# Editing a minibinder against a bacterial carrier domain

The target was a carrier domain-containing protein from bacteria.

Target sequence: MSQQLIPEETVIEEVKKAVAETLNIDVKDVDADSSLINDLGAESLDFLDINYRLEQAFGIKMARHFIIEHIEELFGEGSAVNEDNELTDKAVRLLAIRFGEENLGELEAGSDMDEVPAMITVRSMAAGVMDILDSLPDKCGCGASQWETEGTKVKCGACGAPAPYKNGDELIKEWLEKTQEREKIF

Starting binder sequence: HPPGGPLTPEEAHEVRELLIDILEELVRIGEEKGVDSEPFRQFLRKIASMAENARNVTPEDLRMIVELAKPFFPPEDLEKVAELVDEAIEVAQ

The two are predicted to dock like this:
Amino acid sequence: MSQQLIPEETVIEEVKKAVAETLNIDVKDVDADSSLINDLGAESLDFLDINYRLEQAFGIKMARHFIIEHIEELFGEGSAVNEDNELTDKAVRLLAIRFGEENLGELEAGSDMDEVPAMITVRSMAAGVMDILDSLPDKCGCGASQWETEGTKVKCGACGAPAPYKNGDELIKEWLEKTQEREKIF
Amino acid sequence: HPPGGPLTPEEAHEVRELLIDILEELVRIGEEKGVDSEPFRQFLRKIASMAENARNVTPEDLRMIVELAKPFFPPEDLEKVAELVDEAIEVAQ
């Protein structure tokens, strides 16, 4: 069940702020649907900084590895990327399910895997944060069912413990397992 | 494994994960302390490059991480980095 404490619009705004601060640009210049890499000039190290800022804002742990690495871990070497560093048809199908067909841009089977990070936008990062926030269990480890917000963080109203969210890598792996059961792609 | 030789695949994976932990910690303290300079970004890129070639990382390479971090941070801020470096050296020996 999706948590109702932190709305997606709040998450989108926090991601815009994190991106703007990391890239040293005005937040008004950050469109939710712009590619961080292609439109805003982010490089690989900038994602570490953006992730850190989001982790501090929400009290979460972002995914360390992109979905391609998880696919190959779960389904075997070569399942997502061939020997020429090119996406397989199955990887593209999975990306289309994960991110929406309209958001793949020009990615297709045979595309260079190094082009995949360019599909990352503020909106897609916000969706990843929302997945983590939606992992909030009904009950705290102390037994109470009274989650409270403090800014963009969530804590137990009874014992003060921070929300025990699942981390982003764990959620990607769970999503892949469920999607494979449903779609039988691999 | 022999000293100074390539790491096994298992050792290389573990060293890679520890180098990423070190990168994340350095980003954390950089944000906390307001360190954001081109020399610091170049230092982070060196660690990222080591992670991409973890099989060939040596204990000496790893010891240099703490020394190279000193221009950016006082020793008390580097305790976690040093701890992670020690773990990586243990794997690489």

The structures and binding outcomes described here were all computed, not measured.

## The binder's helices and their charged contacts

Given R41->N in binder helix 2, the first candidate was expected to bind less well than the starting sequence, which remained the working design. R41 had formed salt bridges with the target's E43 and D46, whereas the candidate could not be placed reliably. Asparagine, short and neutral, probably could not serve this acidic patch.

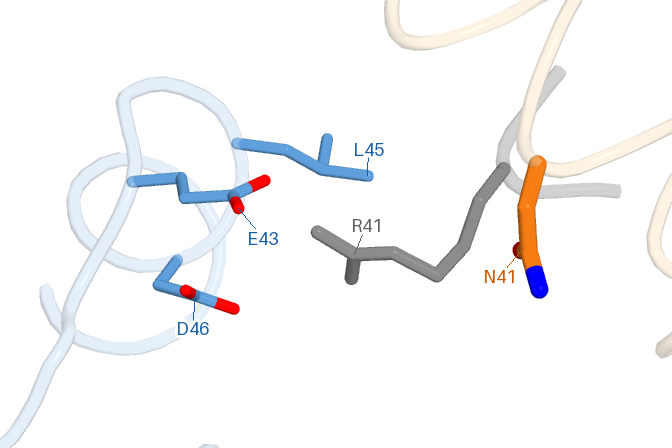
R41->N beside target E43, L45 and D46, with the old side chain gray, the new one orange and target residues blue. These views use one predicted model apiece and draw its polar contacts as dashes; a bond that most other predictions lack is treated as absent in the text.

P75->G, placed in helix 4 of the working design, shifted predicted binding unfavorably. P75 had no consistent contact with the target, and the candidate's placement was uncertain, so contacts did not explain the loss.

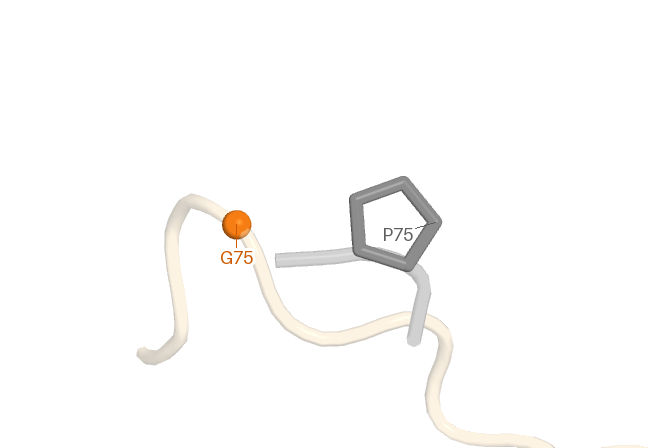
P75->G overlaid on the earlier design's pose, with no target residue near enough to draw.

With I20->E in binder helix 1, predicted affinity worsened. I20 had rested against the target's R64, and no dependable binding arrangement emerged with glutamate. This spot seemed to need nonpolar packing against the arginine more than an opposite charge.

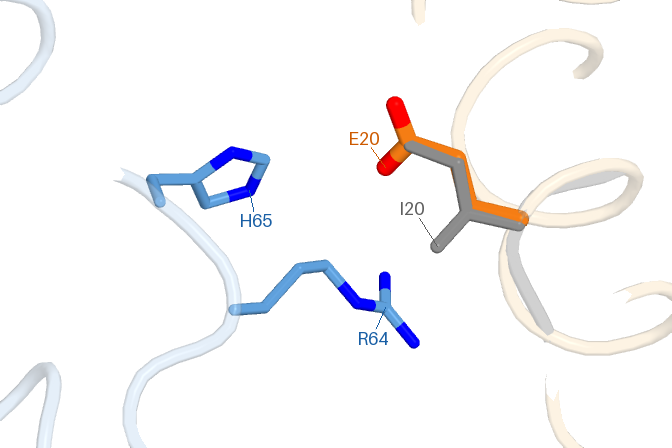
I20->E overlaid on the earlier design's pose, near target R64 and H65.

Given R28->W in binder helix 1, the candidate was expected to fall short of the working design. R28 had lain against the target's Y52; with tryptophan, the complex was uncertain. A bulky, rigid ring may have fitted less easily than a flexible chain.

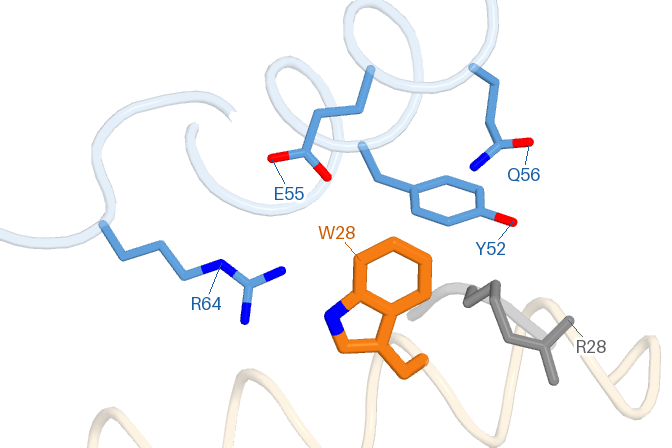
R28->W with target Y52, E55, Q56 and R64.

Introducing E24->D into binder helix 1 weakened modelled binding. E24 had made salt bridges with the target's K61 and R64, and the candidate had no reliable placement. Aspartate kept the charge but was one methylene shorter, suggesting that reach mattered.

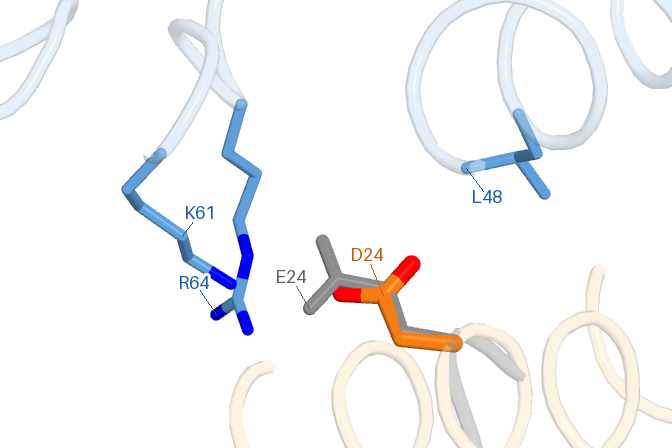
E24->D overlaid on the earlier design's pose, near target L48, K61 and R64.

With R28->K, predicted affinity stayed about the same, and the working design kept its arginine. Lysine leaned on the target's Y52 as arginine had, so either long, flexible, positive side chain appeared to suit this position.

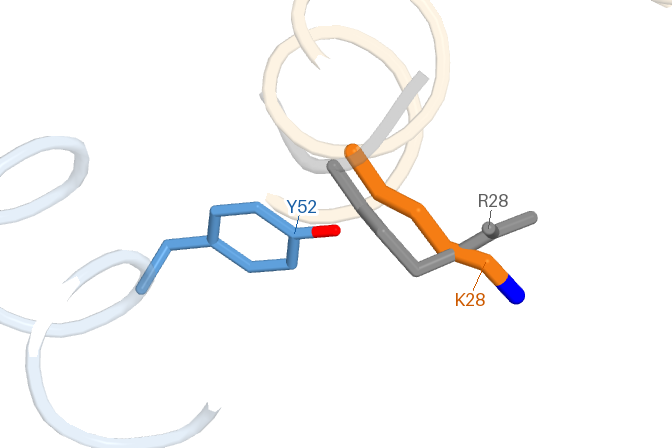
R28->K beside target Y52.

Given R45->H in binder helix 2, weaker binding was expected. R45 had formed a salt bridge with the target's E43 while lying against its L45. The candidate's position was unresolved, and histidine, shorter and mostly uncharged, was probably ill suited to that double role.

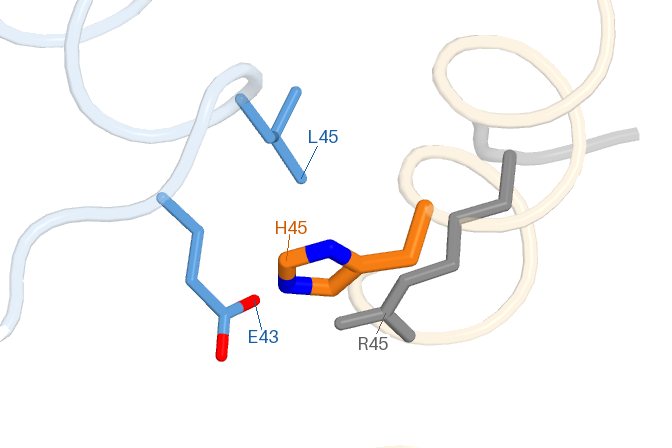
R45->H beside target E43 and L45.

R45->K, placed in the working design, also lowered predicted binding and left the complex uncertain. Positive charge alone was apparently insufficient. Arginine's longer reach and broad guanidinium group may have helped it engage target E43 and L45 together.

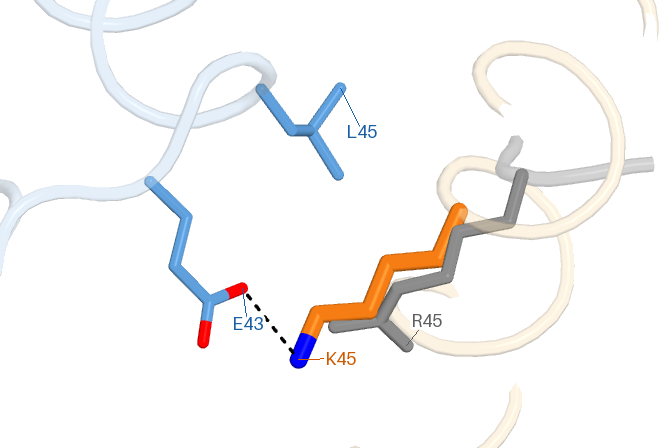
R45->K beside target E43 and L45.

With A48->E in binder helix 2, predicted affinity improved greatly, and this candidate became the working design. Alanine had made no lasting contact, whereas glutamate hydrogen-bonded to the target's S44 and settled against its L45. Binder R41 also gained contact with that leucine. Glutamate likely fitted because its carboxylate could accept a hydrogen bond while its methylenes covered nonpolar surface.

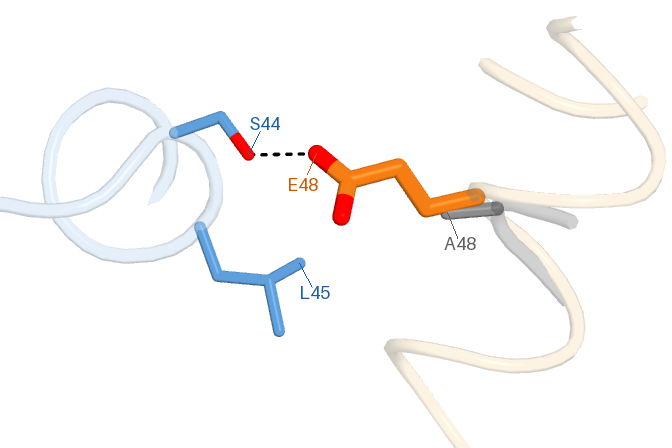
A48->E beside target S44 and L45.

## Binder helix 1 near target R64 and E69

Given I20->D, the candidate was expected to bind far less well than the working design, which now carried E48. Isoleucine's packing against target R64 gave way to an uncertain complex. Both acids tried here had fared poorly, supporting the inference that this position needed a hydrophobic side chain.

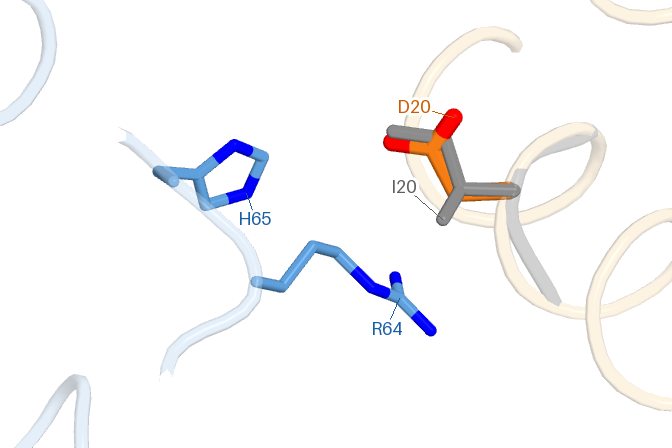
I20->D overlaid on the earlier design's pose, near target R64 and H65.

Placing R16->P in binder helix 1 sharply reduced predicted binding. R16 had formed a salt bridge with the target's E69, and the candidate could not be positioned with confidence. Proline removed the charge and, lacking a backbone amide hydrogen, may also have disturbed the helix; this edit could not separate those effects.

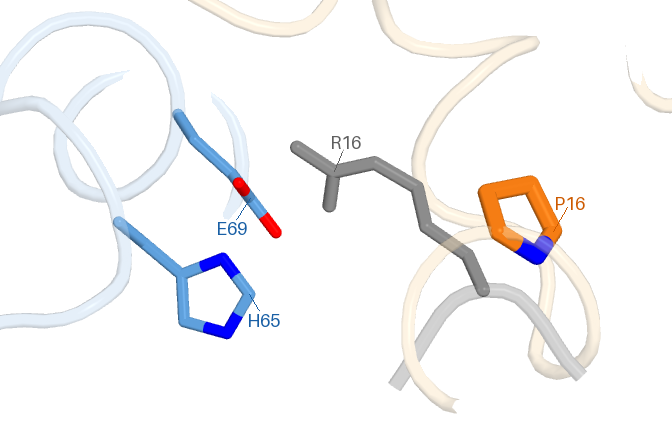
R16->P with target H65 and E69.

With E17->D in the same helix, predicted affinity fell steeply. In the working design, E17 made a salt bridge and a backbone hydrogen bond with target R64, and a hydrogen bond with target H65. Aspartate retained only the backbone bond, and binder E24 lost its salt bridge to target K61. As at binder position 24, the shorter acid seemed to lack the necessary reach.

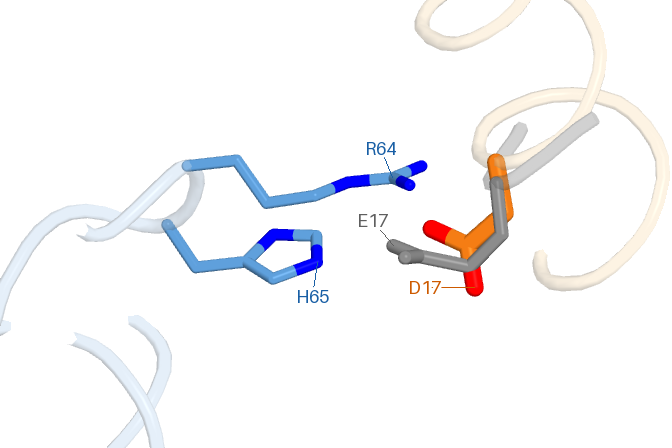
E17->D beside target R64 and H65.

## Along binder helix 1 and the following loop

Given R28->Y, the candidate was expected to fall far short of the working design. Tyrosine still lay against target Y52, and binder E24 gained packing against target R64, so the contacts did not account for the drop. Taken with the tryptophan and lysine candidates, it suggested a preference for flexible, positive chains over aromatic rings.

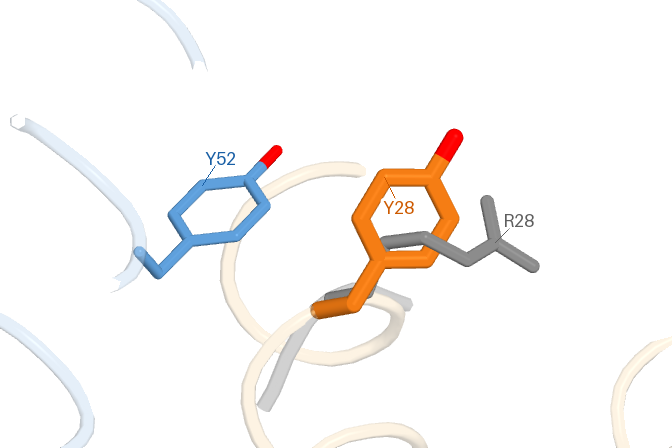
R28->Y beside target Y52.

D36->K, placed in the loop after binder helix 1, shifted predicted binding favorably and joined E48 in the working design. D36 had no persistent target contact, and lysine came near the target's R53, a like charge. That would ordinarily be repulsive, so the contacts left this gain unexplained.

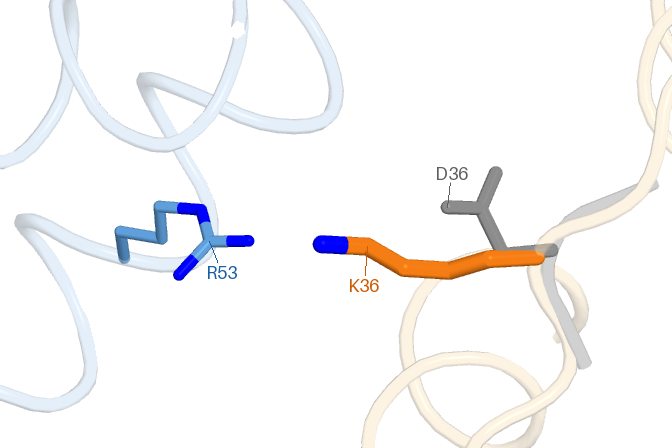
D36->K near target R53.

With V27->K in binder helix 1, predicted affinity worsened greatly. V27 had nestled against the target's L48, D49 and Y52, while the candidate yielded no trustworthy arrangement. Despite the nearby acid, a long, charged chain was probably hard to accommodate where a compact hydrophobic one had fitted.

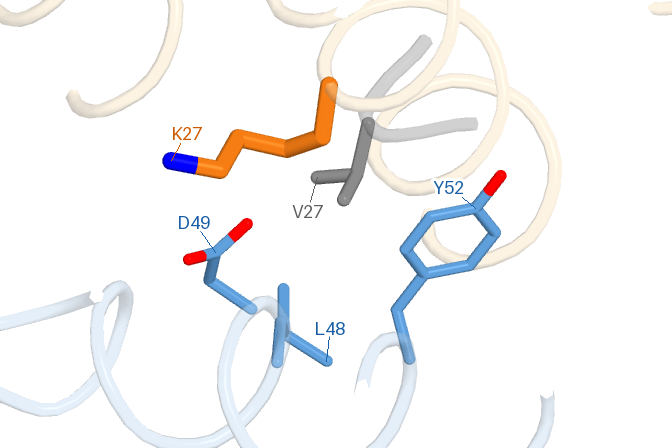
V27->K with target L48, D49 and Y52.

Given E17->N, the candidate was expected to bind more weakly than the working design. Asparagine preserved the backbone hydrogen bond with target R64 and the hydrogen bond with target H65, and removed a like-charge pairing with target E69. However, it gave up the salt bridge to R64. Aspartate had lost that bridge too, which pointed to it as a likely reason for glutamate's advantage.

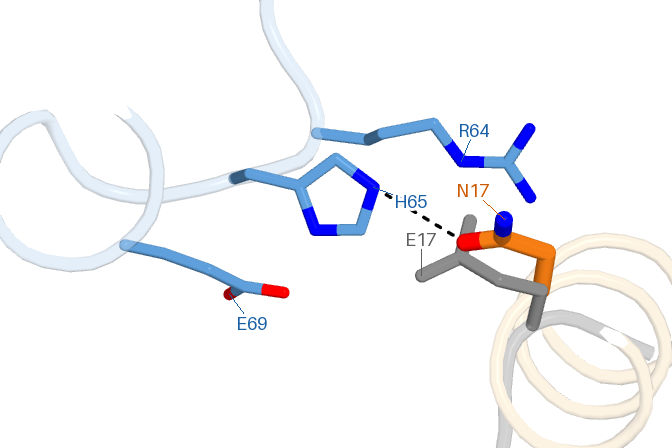
E17->N with target R64, H65 and E69.

Introducing E31->I late in binder helix 1 strengthened predicted binding, and the edit was carried forward. E31 had touched target Y52 and formed a salt bridge with target R53, but it also sat near the target's negative D49. Isoleucine fitted against all of these, and binder E32 gained a hydrogen bond to Y52. The added contacts and relief from repulsion plausibly outweighed the lost bridge.

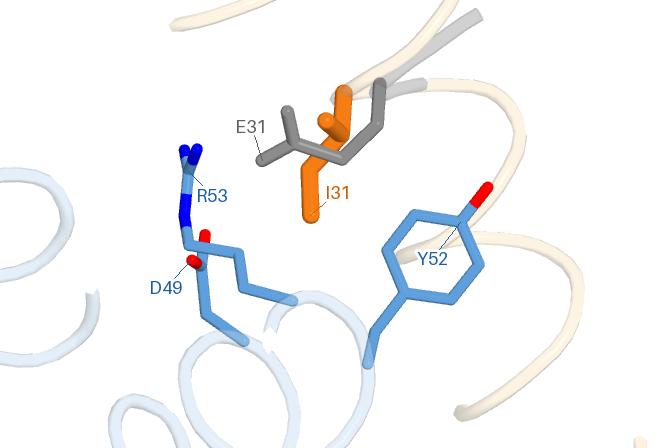
E31->I with target D49, Y52 and R53.

With I31->K, predicted affinity dropped sharply. Lysine still touched target Y52 and R53, but it lost isoleucine's contact with target D49 and put a positive charge beside R53. Binder E32 also lost its hydrogen bond to Y52. With an acid and a base both nearby, either charge at binder position 31 met a like charge, which may explain the preference for isoleucine.

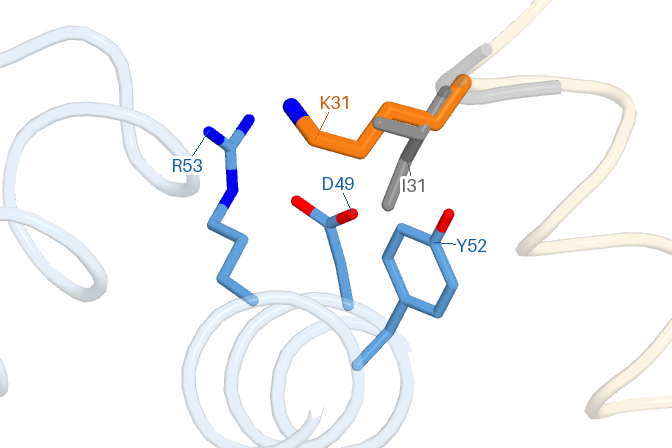
I31->K with target D49, Y52 and R53.

## The whole interface

The best design combined A48->E, D36->K and E31->I. It was predicted to bind far better than the starting sequence, and its interface was modelled with confidence.

Final binder sequence: HPPGGPLTPEEAHEVRELLIDILEELVRIGIEKGVKSEPFRQFLRKIESMAENARNVTPEDLRMIVELAKPFFPPEDLEKVAELVDEAIEVAQ

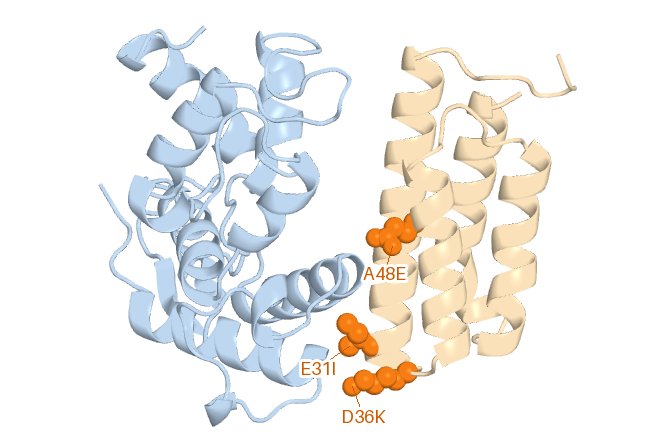
The final complex, with the target pale blue, the binder pale orange and side chains that differ from the start shown as orange spheres.

Along binder helix 1, the predictions favored long charged side chains around a hydrophobic strip. Binder R16 paired with target E69, and glutamates at binder positions 17 and 24 reached target R64, the latter also reaching K61. Binder I20 lay against target R64, V27 against target L48 and D49, and I31 against target D49, Y52 and R53. Arginine or lysine suited binder position 28, beside target Y52. Binder D21, L23 and E32 also made contacts but were never varied.

On binder helix 2, the predictions favored arginines at 41 and 45 for the target's acidic E43 and D46 patch, and glutamate at 48 for its S44 and L45. Binder L44, also unvaried, helped cover that leucine. Lysine was preferred to aspartate at binder loop position 36, for no evident reason.

The binder edits to avoid, by these predictions, were shortening the glutamates at 17 and 24, replacing the arginines at 16, 41 and 45, and introducing acids at 20, lysine at 27, either charge at 31, aromatic rings at 28 or glycine at 75.